# Fitting a nanobody to the helical face of MmcQ

This site on the bacterial protein MmcQ poses a mixed chemical problem. Its helices expose leucines, a proline and a tyrosine among several glutamates, with polar and charged loops nearby. A binder has to cover the nonpolar surface while leaving the charged groups either water or a suitable partner.

Target sequence: MDKTALFTWLDQRFSTKPEYLFKKHPEYAVFRHLKNKKWYALYMEVYPSVFNIDKQETWPILNVKLNPELIELLRLQPGYYPAYHMNKNYWLSIHLTAITLEELIPLIEESYYLTMEKRKK

Starting nanobody (VHH): ELQLVESGGGLVQAGGSLTVSCAASGFTSRILMSGWSRQAPGKERELVAAIVGEGLKFYADTVKGRFTISRDNAKNTLYLQMNSLKPEDTAMYYCAKTVYDDGSSERYWGQGTQVTVSG

Co-folded model of the target and the binder:
């Protein structure tokens, strides 16, 4: 899934625009809830060496928050990696060109709902 | 009250098949994930199969091609069909659901059903 299509989809589905918060990485984009400001996704472009893969071109990566057991199931499968830049117990790095749109969308939606703020209690 | 009740466990010979079931009651909210986890003696609990969102299925590598997760929404029941069973599949099998309700998410577990694979 290419960057432009993903960002358009996130805008249409969740009404969120990318926020560019990293001076040293102007291409990194944060997606957060409008109400509680919690991050539900982080777009990055990283060298695969951060995942111990020796390749010389950057990968488009989306970090999402998932149930920890689902992270443990996925993190050793092709296209999924222990989260770079975020807590590996609660976040997963997804290689966007290796994962289908059909697989990606439910994972983003899980992240969105998991990061919504409690309303009471 | 939200409840998950597993059934269908038992003793089976290696190479055999078994279906375990999970009846859910009291769930009226959005279900984010439904899954089967297992725990063998002395080991950590591991998720072996999950349905996420509208029906996307994931499997642990150790069970791919042998196990099939499914659900019957009319009966509010989650299934795990286990084929080509191995002694290392011996474990307590737990049904779990993560639900979203009114701005929060919570995870619910059943009591478990024992699957024992001999031979």
């Amino acid at each position: 899934m290419d960057k432009t299509a993903l960002f358009t989809w996130l805008d249409q589905r969740f009404s969120t625009k990318p926020e560019y918060l990293f001076k040293k990485h102007p291409e990194y984009a944060v997606f957060r809830h409008l109400k509680n400001k919690k991050w539900y996704a982080l777009y990055m472009e990283v060298y695969p060496s951060v995942f111990n893969i020796d390749k010389q071109e950057t990968w488009p990566i989306l970090n999402v928050k998932l149930n920890p057991e689902l992270i443990e199931l996925l993190r050793l499968q092709p296209g999924y990696y222990p989260a770079y830049h975020m807590n590996k117990n609660y976040w997963l790095s997804i290689h966007l060109t290796a994962i289908t749109l059909e697989e990606l969308i439910p994972l983003i939606e899980e992240s969105y709902y998991l990061t919504m703020e409690k309303r009471k209690k | 009250e939200l409840q998950l009740v597993e059934s269908g466990g038992g003793l089976v010979q290696a190479g055999g098949s078994l279906t375990v079931s999970c009846a859910a009651s009291g769930f009226t909210s959005r279900i984010l994930m439904s899954g089967w986890s297992r725990q063998a003696p002395g080991k950590e609990r591991e998720l072996v199969a999950a349905i996420v969102g509208e029906g996307l299925k994931f499997y642990a590598d150790t069970v791919k091609g042998r196990f099939t997760i499914s659900r019957d929404n009319a009966k509010n029941t989650l299934y795990l069909q286990m084929n080509s069973l191995k002694p290392e599949d011996t474990a307590m099998y737990y049904c779990a659901k993560t639900v979203y309700d009114d701005g929060s998410s919570e995870r619910y577990w059943g009591q478990g059903t024992q699957v024992t694979v001999s031979g």

All structures and outcomes here are computed, so experiments might show something different. Residues are numbered sequentially along each chain, without an antibody numbering scheme. Each round edits the binder, starting from the best design so far, and only improvements carry forward.

## Round 1: G53R and Y59R

In the presence of G53R and Y59R, predicted binding is greatly diminished. Beforehand, G53 in CDR2 grazes target P106, and the backbone of binder Y59 hydrogen-bonds to target Q77. The edited binder cannot be placed reliably, so contacts cannot tell us which arginine matters.

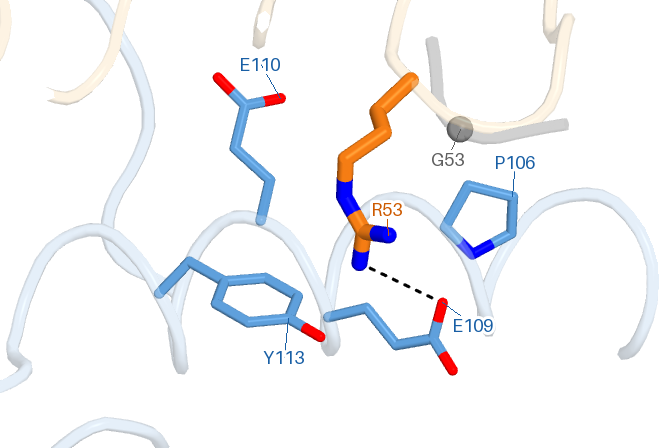
G53R near target P106, E109, E110 and Y113, with the old residue gray, the new side chain orange and the target blue. Each close-up shows one of several predicted models, with close polar atoms joined by dashes; some don't hold up in repeat predictions, and the text doesn't count them.

## Round 2: G103K and R107T

With G103K and R107T in place, the modelled binder engages the target about as well as the best design so far. CDR3 loses its backbone hydrogen bond to target K118 and its salt bridge to target E69. Binder T107 and T98 now hydrogen-bond to target N67, which may compensate.

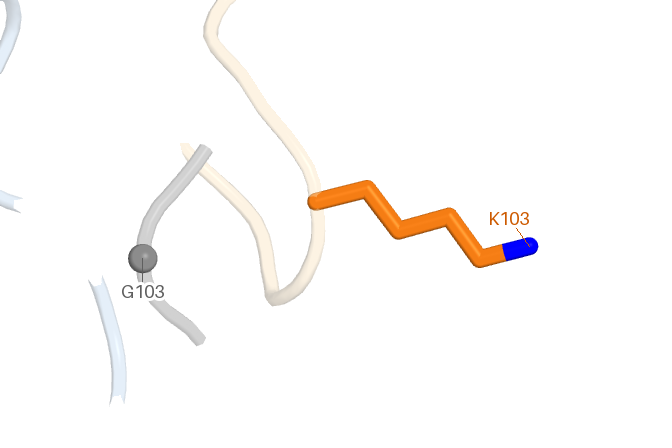
G103K, with the old binder laid onto the new pose and no target residue near enough to draw.

## Round 3: F58Y

For the F58Y variant, we'd expect weaker binding than for the best design so far. F58 in CDR2 nestles among target L70, L74 and L107, whereas tyrosine lies against target L73 and L74. Leucine side chains offer no hydrogen bonds, so the added hydroxyl may be costly to bury.

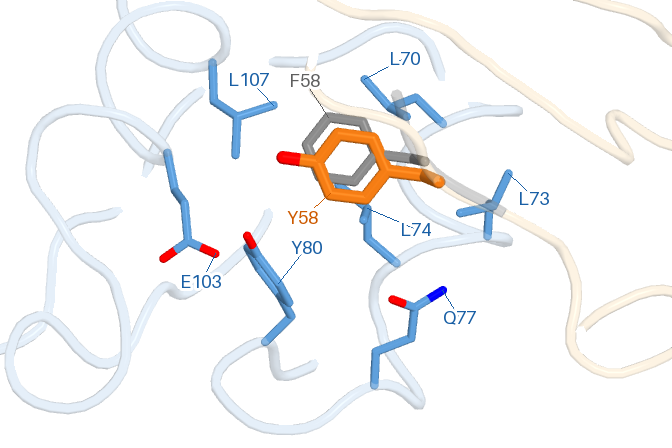
F58Y among target L70, L73, L74 and L107.

## Round 4: F58Y and Y100R

Here F58Y is evaluated with Y100R, and the result is a looser predicted binder than the best design so far. Binder Y58 again meets target L73 and L74. In CDR3, arginine keeps the old ring's contact with target Y113 but loses target M116. Since F58Y is unfavorable alone, the arginine's share is unclear.

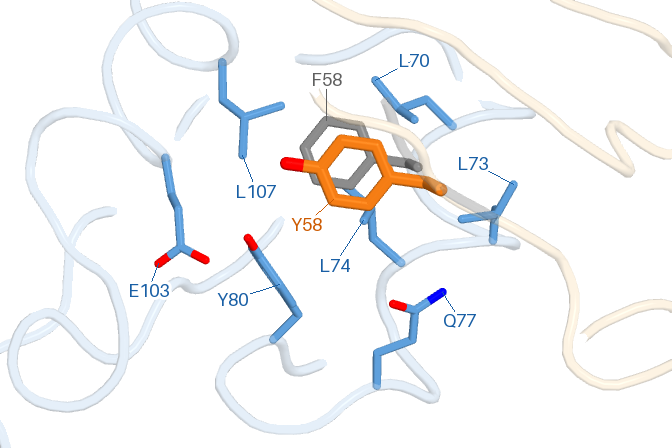
F58Y beside target L73, L74, Q77 and Y80.

## Round 5: R30K and G53R

R30K and G53R, when placed in the best design so far, shift predicted binding sharply for the worse. In CDR1, R30 leans on and hydrogen-bonds to target Y113, which lysine hardly reaches. Binder R53 now meets that ring, while binder E54 comes near target E109. Like-charge repulsion and the loss of glycine's flexibility may contribute, but neither edit is isolated.

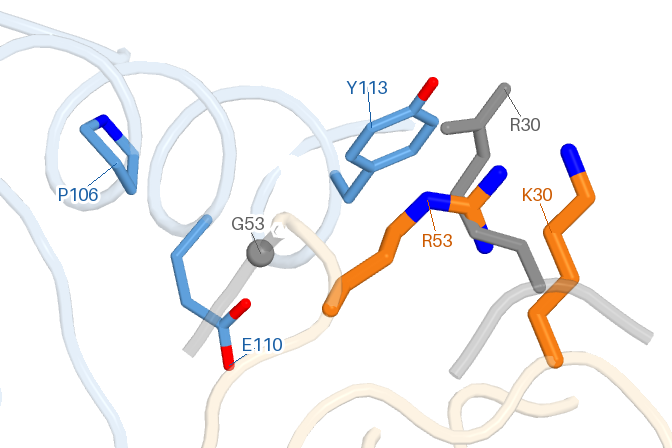
R30K and G53R near target P106, E110 and Y113.

## Round 6: V52Y

In the presence of V52Y, computed binding appears greatly diminished. V52 in CDR2 rests against target P106, and the tyrosine variant yields no trustworthy arrangement. One plausible inference is that the ring is too large for this space.

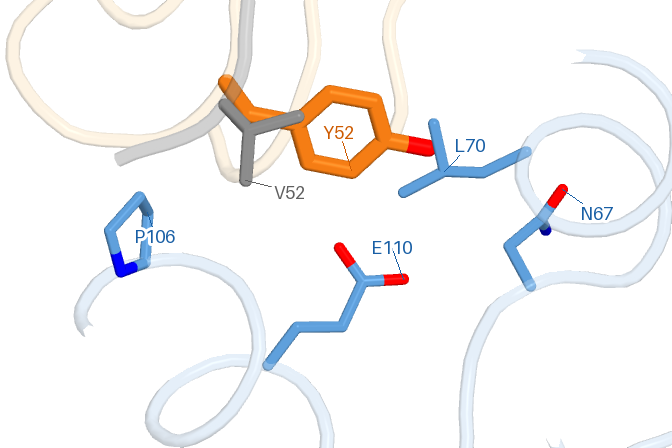
V52Y near target N67, L70, P106 and E110.

## Round 7: Y100F

With Y100F in place, the target is predicted to be engaged better than by the best design so far, and the edit carries forward. Either CDR3 ring lies against target Y113 and M116. Phenylalanine lacks only the hydroxyl, and the unchanged contacts do not explain the gain.

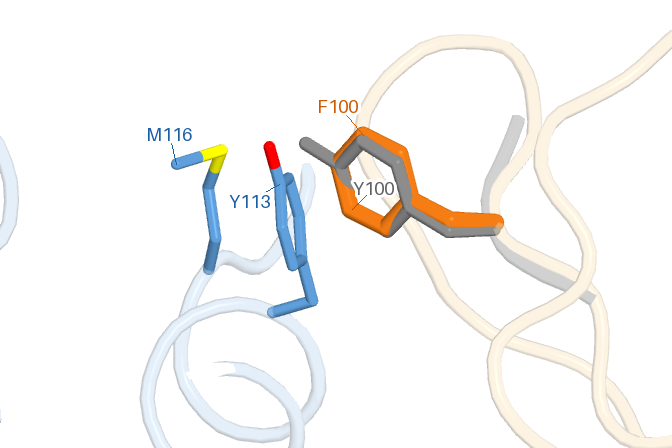
Y100F beside target Y113 and M116.

## Round 8: S29G and M33L

For the variant with S29G and M33L, we'd expect stronger binding than for the best design so far, and both CDR1 edits carry forward. Position 29 has no lasting target contact either way. Leucine keeps methionine's contacts with target N67 and L70, while binder F58 trades target L70 and L107 for L73. Leucine may lose less freedom on burial, or glycine may relax the loop; we cannot separate the two.

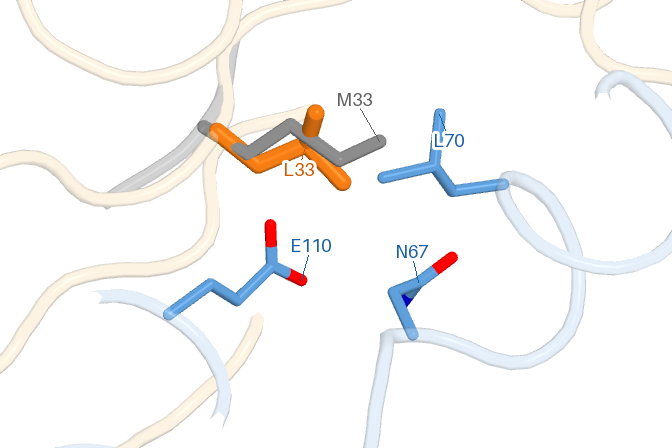
M33L beside target N67, L70 and E110.

## Round 9: R30I and S104V

Here R30I and S104V are evaluated, and the result is predicted to bind about as tightly as the best design so far. Isoleucine still touches target Y113, giving up arginine's hydrogen bond but also its closeness to the positive target R13. These effects may cancel. Position 104 in CDR3 finds no regular partner before or after.

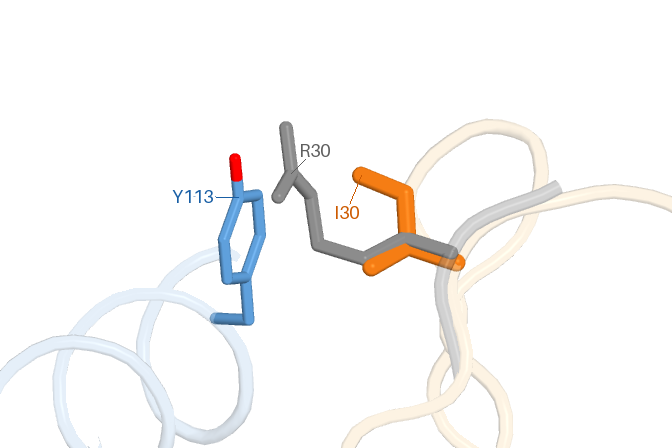
R30I beside target Y113.

## Round 10: F100I

F100I, when placed in the best design so far, shifts predicted binding unfavorably. Isoleucine retains target Y113 but loses target M116, and binder R30 and L32 also lose their hold on that tyrosine. A flat ring probably spans this patch better than a shorter, branched chain.

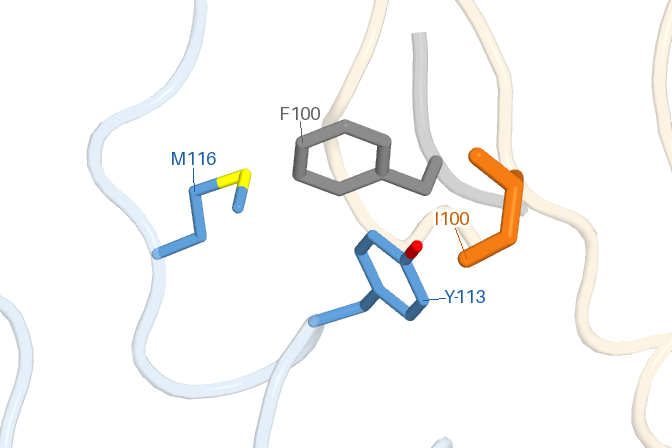
F100I near target Y113 and M116.

## Round 11: L32F and F100Y

In the presence of L32F and F100Y, modelled binding appears greatly diminished. Both positions still touch target Y113, and binder Y100 retains target M116. However, binder L33 loses target N67, and framework L47 loses target L70. Extra bulk may disturb how the binder sits, though this round alone cannot assign the effect.

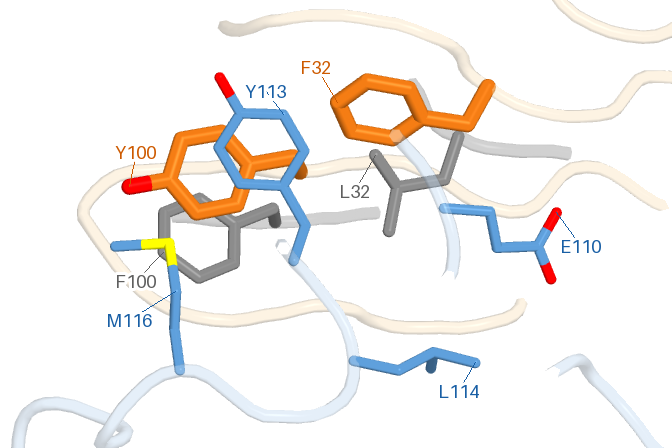
L32F and F100Y near target E110, Y113, L114 and M116.

## Round 12: L33I and G103D

With L33I and G103D in place, predicted engagement is far worse than for the best design so far. Isoleucine keeps target L70 but exchanges target N67 for E110. Binder G103 only brushes target M116, E117 and K118, whereas aspartate forms a salt bridge with target R119. Meanwhile, binder R30, L47 and L56 lose packing against target Y113, L70 and P106, respectively, which may outweigh the new bridge.

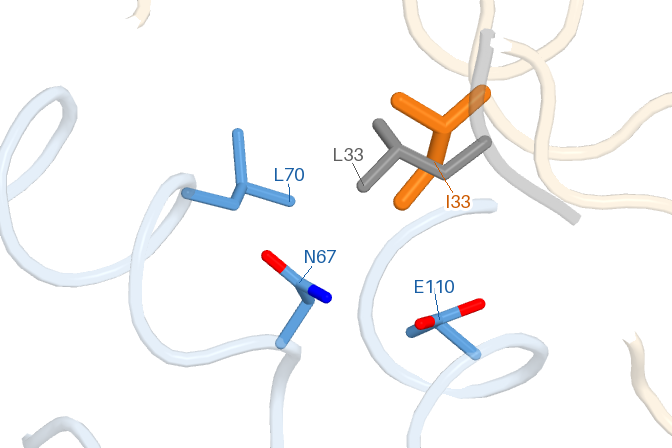
L33I near target N67, L70 and E110.

## Round 13: F100Y

For the F100Y variant, we'd expect binding on par with the best design so far, so F100 stays. Both rings meet target Y113 and M116. Phenylalanine's advantage in round 7 therefore does not hold in every background. This result also points to L32F, alone or in combination, as the source of the loss in round 11.

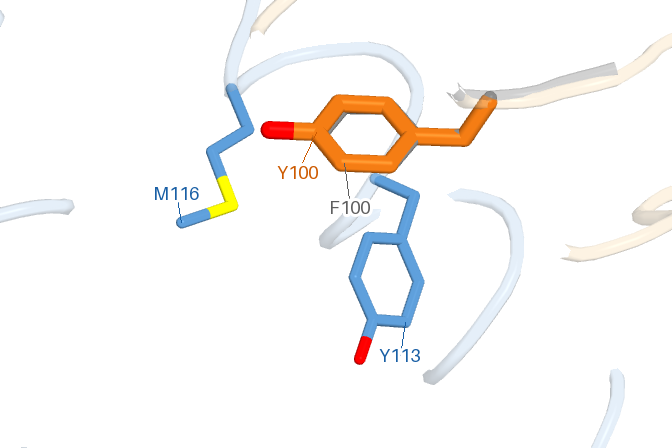
F100Y beside target Y113 and M116.

## Round 14: V52R

Here V52R is evaluated, and the result is a far looser predicted binder than the best design so far. Valine sits against target L70 and P106. With arginine the binder adopts a different pose, hydrogen-bonding to target Q77 and Y80 and forming a salt bridge with target E103. As with tyrosine, the larger side chain probably cannot fit valine's space.

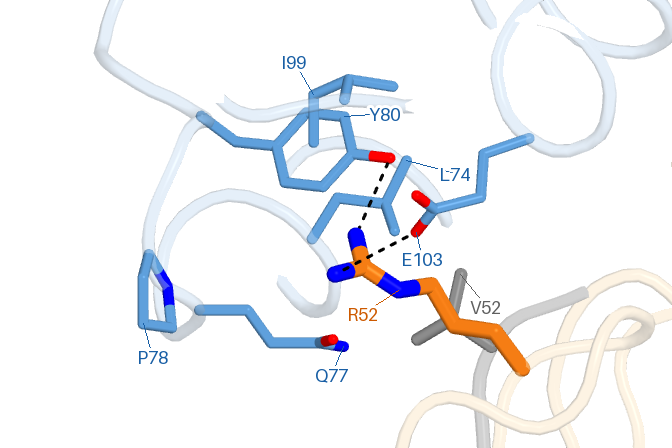
V52R near target Q77, Y80 and E103, with the old binder laid onto the new pose.

## Round 15: G103E

G103E, when placed in the best design so far, leaves predicted binding about where it was. Glycine's glancing contacts give way to a salt bridge with target R119, whose benefit may be offset by shedding water. Tolerance of an acid here casts suspicion on L33I in round 12, although glutamate and aspartate are not interchangeable.

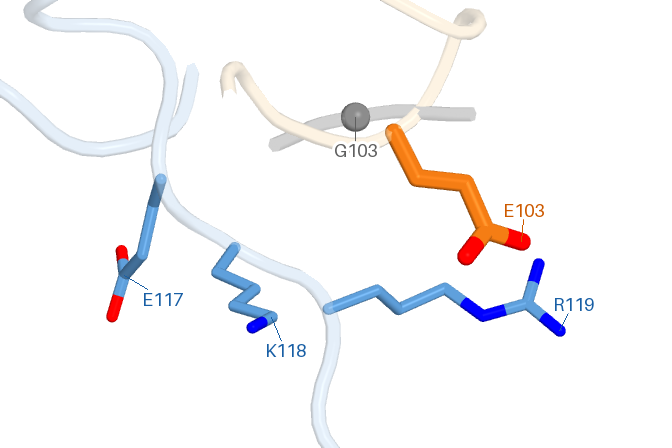
G103E near target E117, K118 and R119.

## Round 16: S105A and E106R

In the presence of S105A and E106R, computed binding appears enhanced, and both CDR3 edits carry forward. Serine only skims target Y113 and L114, whereas alanine settles against the leucine. Binder position 106 has no persistent contact either way. A better nonpolar fit could help, as could reversing a negative charge near an acidic surface, but neither edit is tested alone.

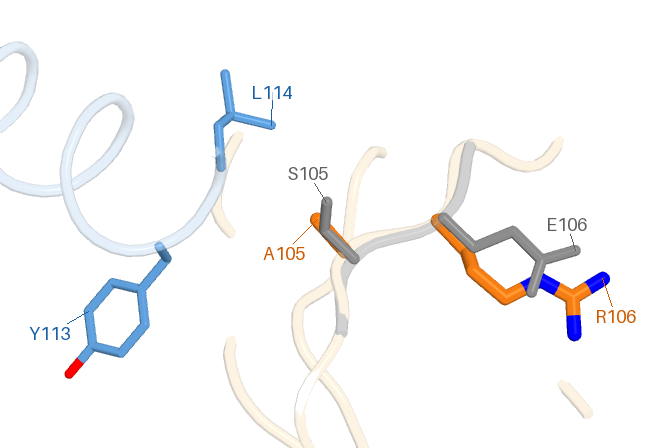
S105A and E106R with target Y113 and L114.

## Round 17: V52Y and D102W

With V52Y and D102W in place, modelled engagement is far worse than for the best design so far. Beforehand, binder V52 touches target L70, P106 and L107, and D102 in CDR3 forms a salt bridge with target K118. No dependable pose emerges afterward. V52Y alone behaves similarly in round 6, so we learn little about tryptophan.

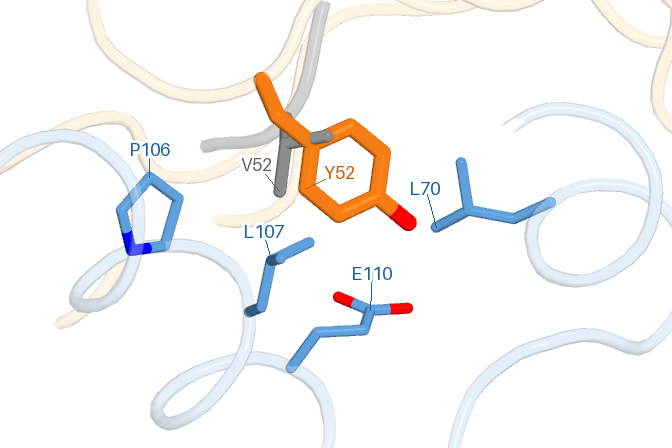
V52Y near target L70, P106, L107 and E110.

## Round 18: D102N

For the D102N variant, we'd expect binding on par with the best design so far, so D102 stays. The neutral amide gives up the salt bridge to target K118 and finds no stable replacement, suggesting that this charge pair contributes little.

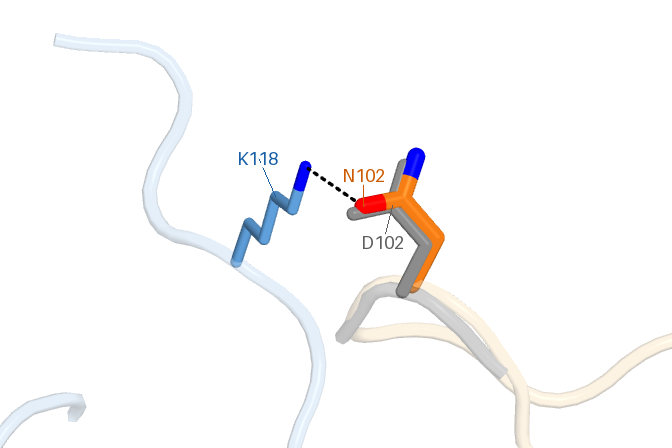
D102N near target K118.

## What this target wants from a binder

The overall best design carries S29G, M33L, Y100F, S105A and E106R. It is predicted to bind far better than the starting nanobody, and its interface is modelled with confidence.

Final sequence: ELQLVESGGGLVQAGGSLTVSCAASGFTGRILLSGWSRQAPGKERELVAAIVGEGLKFYADTVKGRFTISRDNAKNTLYLQMNSLKPEDTAMYYCAKTVFDDGSARRYWGQGTQVTVSG

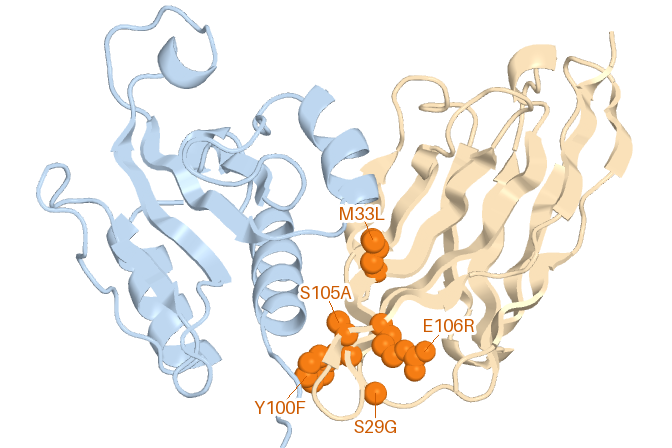
The final complex, with the target pale blue, the binder pale orange and side chains that differ from the start as orange spheres.

The predictions favor a closely fitted nonpolar center. Binder L33, L47, V52, L56 and F58 cover the target's leucines and P106. Among the residues tried, compact valine is preferred at 52 and phenylalanine at 58, with leucine at 33 supported only by paired edits. A neighboring patch, target Y113, L114 and M116, is covered by binder R30, L32, F100 and A105. It favors an aromatic ring at 100 and, less certainly, leucine at 32 and alanine at 105.

Polar contacts surround these patches. Binder S37, R45 and R107 supply hydrogen bonding and positive charge to target E69, while the backbone of binder Y59 meets target Q77. Adding or removing a salt bridge to target K118 or R119 through a single edit makes little predicted difference.

The predictions argue against large side chains at binder position 52, a hydroxyl at 58, isoleucine at 100 and probably extra bulk at 32. Arginine at 53 and isoleucine at 33 also deserve caution, though neither is tested alone. Overall, they favor preserving the nonpolar fit over adding charge pairs at its edge.